Engineer: The target is human RING finger and SPRY domain-containing protein 1 (RSPRY1), at a site made of strands, loops and a little helix. The binder is an antibody Fv, numbered sequentially along each chain.

Target: LFLKEGRQLTYEKVNLSSIRAMLNSNDVSEYLKISPHGLEARCDASSFESVRCTFCVDAGVWYYEVTVVTSGVMQIGWATRDSKFLNHEGYGIGDDEYSCAYDGCRQLIWYNARSKPHIHPCWKEGDTVGFLLDLNEKQMIFFLNGNQLPPEKQVFSSTVSGFFAAASFMSYQQCEFNFGAKPF

Starting design: VH: QVQLQESGPGLVKPSQTLSLTCSFSGFSLSTEGVYVGWIRQPSGKGLEWLAHIDWDDYKYYNPSLKSRLTISKDTSKNQVSLKITSVTAADTAVYFCARDPYWGYYFDSWGQGTLVTVSS VL: DIQMTQSTSSLSASVGDRVTITCRASQSIYSYLNWYQQKPGKAVKLLIYSASTLQSGVPSRFSGSGSGTDYTLTISSLQQEDFATYFCQQSYDDPWTFGQGTKLEIK

Analyst: The structures are modelled, so every binding effect drawn from them is a prediction, not a measurement. Initially, the heavy-chain CDR2 loop surrounds target Arg114, heavy-chain CDR3 lies along target Ser115 through Pro117, and light-chain CDR3 covers target Gln148 through Lys153.

Engineer: What comes of heavy-chain Asp56 to Trp, Tyr58 to Thr and Trp103 to Met, with light-chain Tyr32 to Gly?

Analyst: This variant is a far poorer predicted binder. Heavy-chain Asp56 loses its charge for pairing with target Arg114, and the aromatics that meet target Asn112, Pro117 and Pro150 disappear. No reliable pose emerges, and the blame cannot be apportioned.

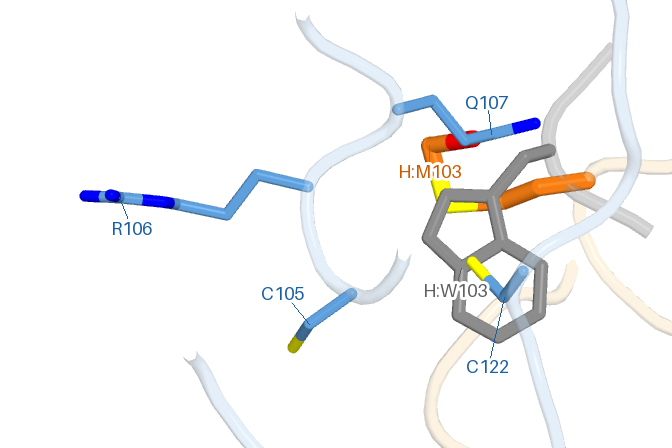
Heavy-chain Trp103 to Met, with the old binder overlaid on the new pose, shows the old side chain gray, the new orange, and target Cys105, Arg106, Gln107 and Cys122 blue. These views use one predicted model apiece and draw its polar contacts as dashes; the discussion ignores those that don't recur across predictions.

Engineer: And light-chain Gln27 to Tyr, Tyr92 to Leu and Asp93 to Trp?

Analyst: The modelled interaction gets much weaker, so the start remains the current lead. There, light-chain Tyr92 hydrogen-bonds to target Gln148 and the Leu149 backbone, while light-chain Asp93 pairs with target Lys153. Losing that polar chemistry plausibly hurts, though the variant's placement is uncertain.

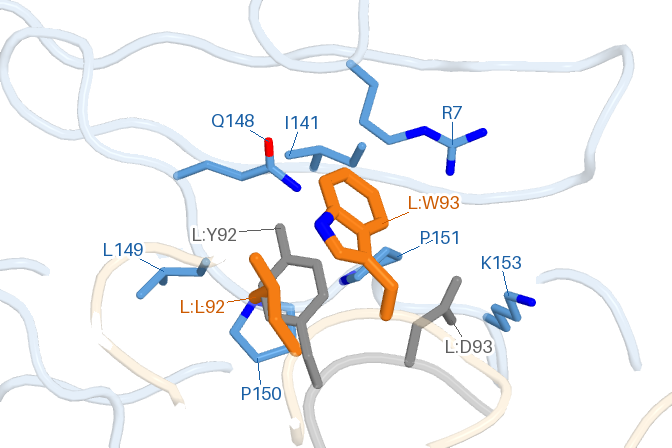
Light-chain Tyr92 to Leu and Asp93 to Trp appear with target Gln148, Leu149, Pro150, Pro151 and Lys153.

Engineer: What about heavy-chain Asp100 to Ser and Gly104 to Asn, with light-chain Ser50 to Tyr and Asp94 to Glu?

Analyst: It outperforms the start in silico and becomes the current lead. Light-chain Tyr50, in CDR2, reaches target Ile119, which serine does not, and heavy-chain Tyr105 settles against target Lys116. Heavy-chain Asn104 only grazes that lysine, position 100 stays out of contact, and light-chain Glu94 loses the salt bridge to target Lys153. Covering the hydrophobic isoleucine may help, but no substitution is isolated.

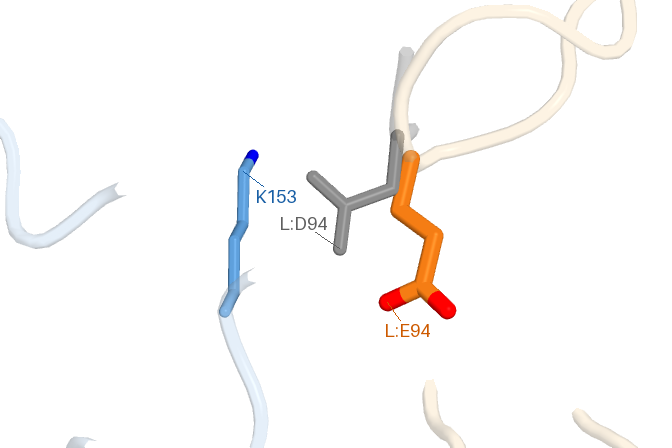
Light-chain Asp94 to Glu is shown with target Lys153.

Engineer: How do heavy-chain Glu32 to Tyr and Tyr58 to Gln fare with light-chain Tyr30 to Thr?

Analyst: They are far inferior by the score. In the current lead, heavy-chain Glu32 brushes target Ser115, heavy-chain Tyr58 hydrogen-bonds to target Asn112, and light-chain Tyr30 to target Gln148. Without a dependable new pose, the cause stays open.

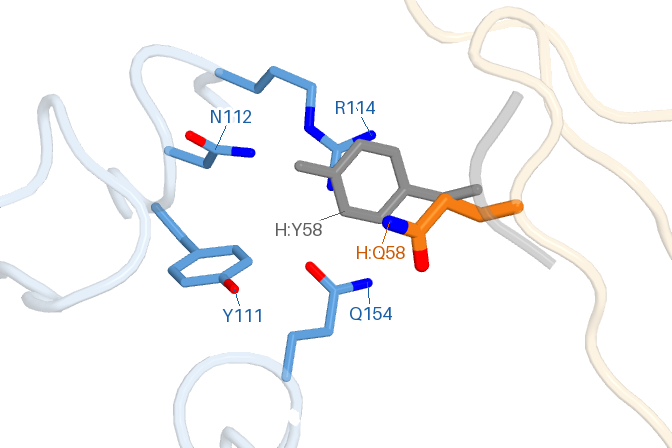
Heavy-chain Tyr58 to Gln appears with target Tyr111, Asn112, Arg114 and Gln154.

Engineer: And heavy-chain Trp55 to Gln with Tyr58 to Leu?

Analyst: This variant underperforms badly in silico and cannot be placed reliably. Both original rings rest against target Arg114. Aromatic faces suit arginine's flat, charged end, so removing them probably costs that support.

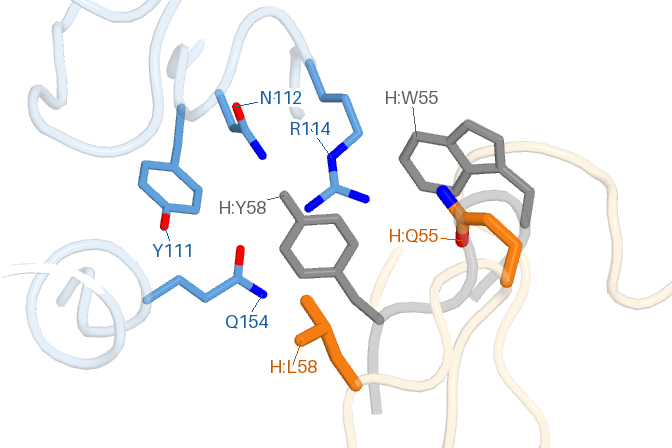
Heavy-chain Trp55 to Gln and Tyr58 to Leu are drawn with target Tyr111, Asn112, Arg114 and Gln154.

Engineer: What follows from heavy-chain Asn104 to Gly, with light-chain Glu94 to Asp and Trp96 to Tyr?

Analyst: The modelled interaction gets stronger, making this the current lead. Two substitutions are reversions, and light-chain Asp94 regains its salt bridge with target Lys153, suggesting that the shorter acid fits better. Heavy-chain Tyr105 lets go of target Lys116 and Pro117. Neither heavy-chain Gly104 nor light-chain Tyr96 steadily touches the target, though either could contribute indirectly.

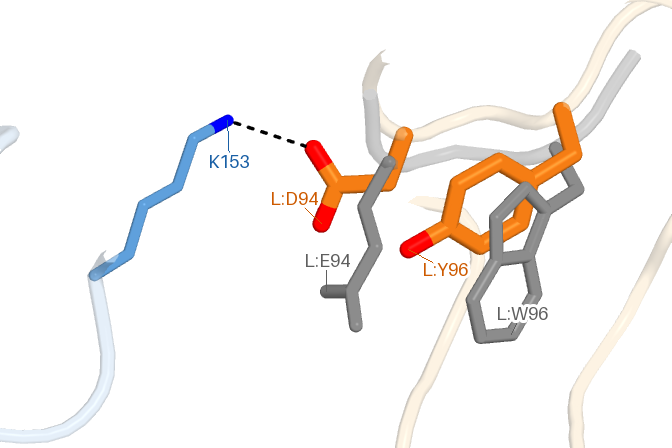
Light-chain Glu94 to Asp and Trp96 to Tyr appear with target Lys153.

Engineer: How about light-chain Tyr50 to Trp and Thr53 to Arg?

Analyst: That is a slightly poorer predicted binder. Tryptophan covers target Ile119 as tyrosine does, and the arginine just skims it. Contacts appear elsewhere too, so the small decline is unexplained.

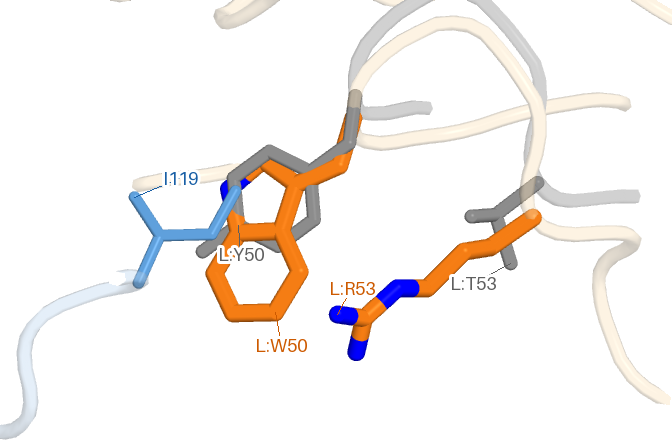
Light-chain Tyr50 to Trp and Thr53 to Arg are shown with target Ile119.

Engineer: And heavy-chain Gly33 to Ser and Lys59 to Thr, with light-chain Tyr30 to Gln?

Analyst: By the score it is far inferior, with no trustworthy pose. Of the replaced residues, only light-chain Tyr30 holds the target, at Gln148. Replacing glycine might instead distort heavy-chain CDR1; the contacts cannot decide.

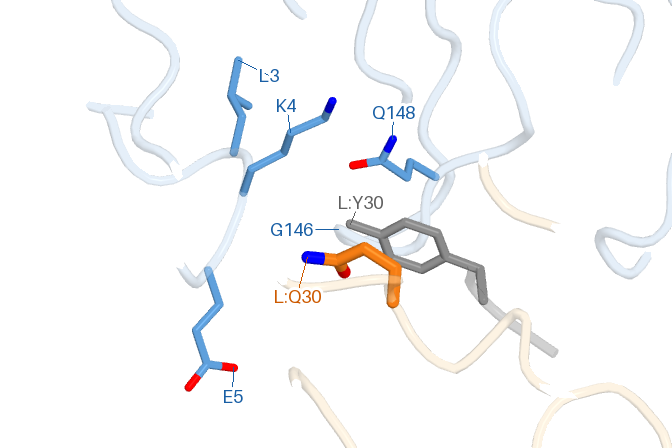
Light-chain Tyr30 to Gln appears with target Leu3, Lys4, Glu5, Gly146 and Gln148.

Engineer: What of heavy-chain His52 to Tyr, with light-chain Ser31 to Arg and Tyr96 to Trp?

Analyst: The modelled interaction gets far weaker, and its geometry is uncertain. None of these positions has a steady target contact in the current lead. Every replacement is larger, so crowding among the loops is one possibility.

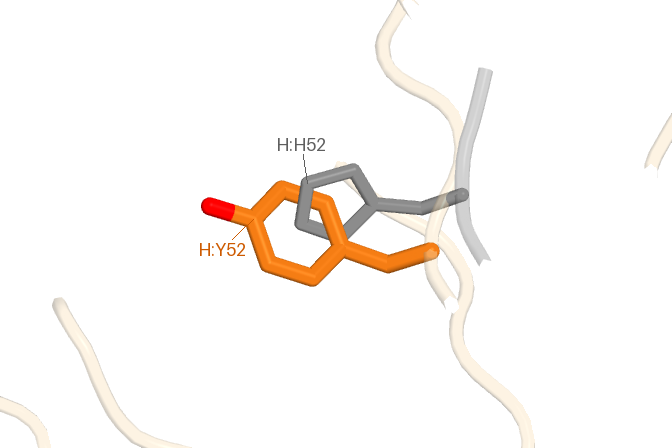
Heavy-chain His52 to Tyr is shown with no target residue near enough to draw.

Engineer: And heavy-chain Lys59 to Thr, with light-chain Tyr50 to Thr and Gln89 to Leu?

Analyst: It underperforms in silico, despite heavy-chain contacts gained elsewhere. Light-chain Thr50 no longer reaches target Ile119, while the other two positions remain out of contact. Uncovering the isoleucine is a plausible cause.

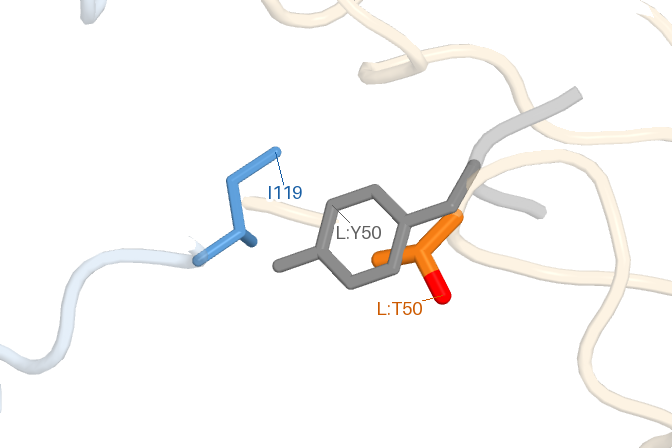
Light-chain Tyr50 to Thr is drawn with target Ile119.

Engineer: What happens with heavy-chain Lys59 to Thr and Ser100 to Thr, plus light-chain Tyr30 to His?

Analyst: The result is a poorer predicted binder. Histidine still leans on target Gln148 but lacks tyrosine's hydrogen bond. Neither threonine engages the target, yet heavy-chain Trp103 loses its hydrogen bond to the target Ser115 backbone, and heavy-chain Asp56 its packing against target Arg114. The damage may therefore be indirect.

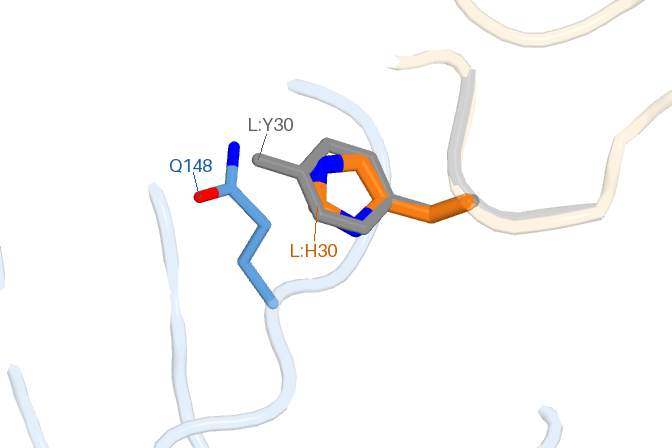
Light-chain Tyr30 to His appears with target Gln148.

Engineer: How about heavy-chain Tyr106 to Trp, with light-chain Thr53 to Arg and Gln55 to Glu?

Analyst: Slightly superior by the score, it becomes the current lead. These positions, in heavy-chain CDR3 and light-chain CDR2, make no steady target contact before or after. Heavy-chain Tyr58 now rests against target Gln154, but so it does in some poorer variants, leaving the gain unexplained.

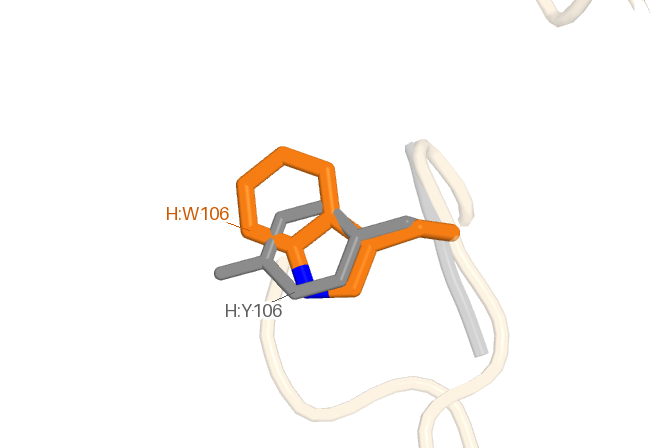
Heavy-chain Tyr106 to Trp appears with no target residue close enough to show.

Engineer: And light-chain Tyr30 to Thr with Tyr50 to Met?

Analyst: It performs about equally in silico, so the current lead stays. Methionine keeps the contact with target Ile119, suggesting that a ring is optional there. Threonine gives up the hydrogen bond to target Gln148, while light-chain Asp93 gains a possibly compensating salt bridge with target Arg7.

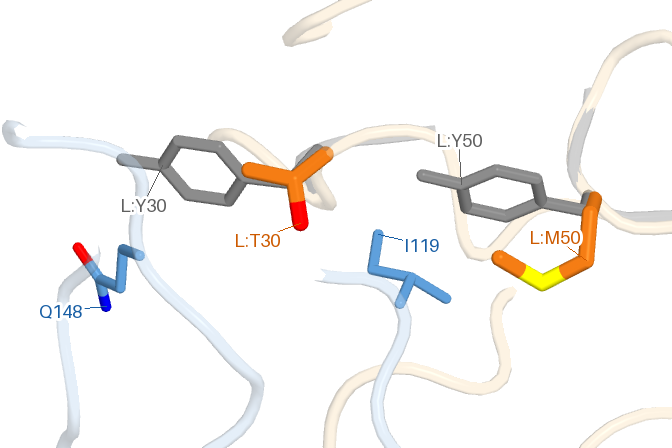
Light-chain Tyr30 to Thr and Tyr50 to Met are drawn with target Ile119 and Gln148.

Engineer: What does light-chain Tyr30 to Gly do alone?

Analyst: Predicted binding is essentially unchanged, and the substitution is not kept. The hold on target Gln148 from this position goes, as does heavy-chain packing against target Gln154, but heavy-chain Tyr105 and light-chain Tyr32 gain hydrogen bonds to the target backbone. Light-chain Tyr30 thus looks dispensable here, and its earlier replacements may have suffered from their accompanying substitutions.

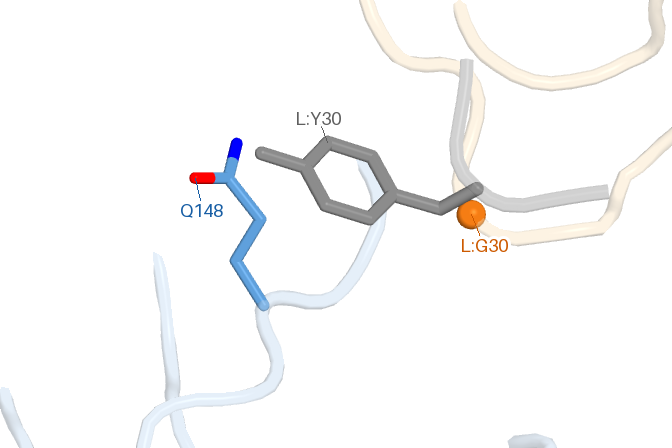
Light-chain Tyr30 to Gly is shown with target Gln148.

Engineer: Which design is best overall?

Analyst: The current lead, a far better predicted binder than the start, with a confidently modelled interface. It carries heavy-chain Asp100 to Ser and Tyr106 to Trp, plus light-chain Ser50 to Tyr, Thr53 to Arg, Gln55 to Glu and Trp96 to Tyr.

Final design: VH: QVQLQESGPGLVKPSQTLSLTCSFSGFSLSTEGVYVGWIRQPSGKGLEWLAHIDWDDYKYYNPSLKSRLTISKDTSKNQVSLKITSVTAADTAVYFCARSPYWGYWFDSWGQGTLVTVSS VL: DIQMTQSTSSLSASVGDRVTITCRASQSIYSYLNWYQQKPGKAVKLLIYYASRLESGVPSRFSGSGSGTDYTLTISSLQQEDFATYFCQQSYDDPYTFGQGTKLEIK

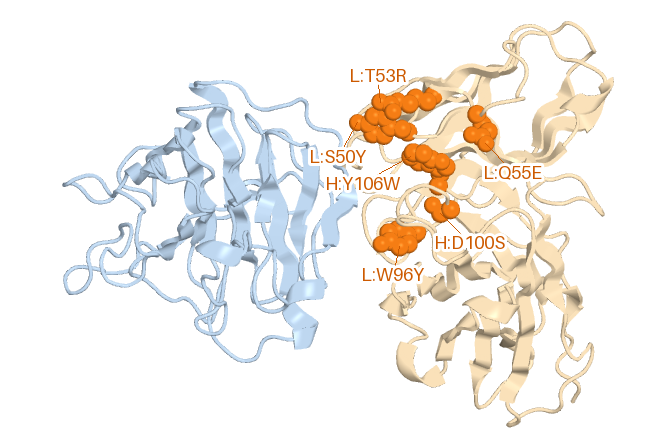
The final complex shows the target pale blue, the binder pale orange, and side chains that differ from the start as orange spheres.

Engineer: So what does this target want from a binder?

Analyst: The predictions favor acids and aromatics around target Arg114: heavy-chain Asp54 and Asp56 for charge, Trp55 and Tyr58 for packing. Heavy-chain Tyr60 meets target Gln154, while heavy-chain Tyr102 and Trp103 cover target Pro117. Light-chain Tyr32 and Tyr92 suit the target loop around Pro150, light-chain Asp93 and Asp94 pair with target Lys153, and tyrosine or methionine at light-chain position 50 covers target Ile119. Light-chain position 30 tolerates threonine or glycine.

Although the evidence mostly comes from grouped substitutions, the predictions argue against stripping those central aromatics and acids, putting a small polar residue at light-chain position 50, or enlarging heavy-chain His52 together with light-chain Ser31 and Tyr96.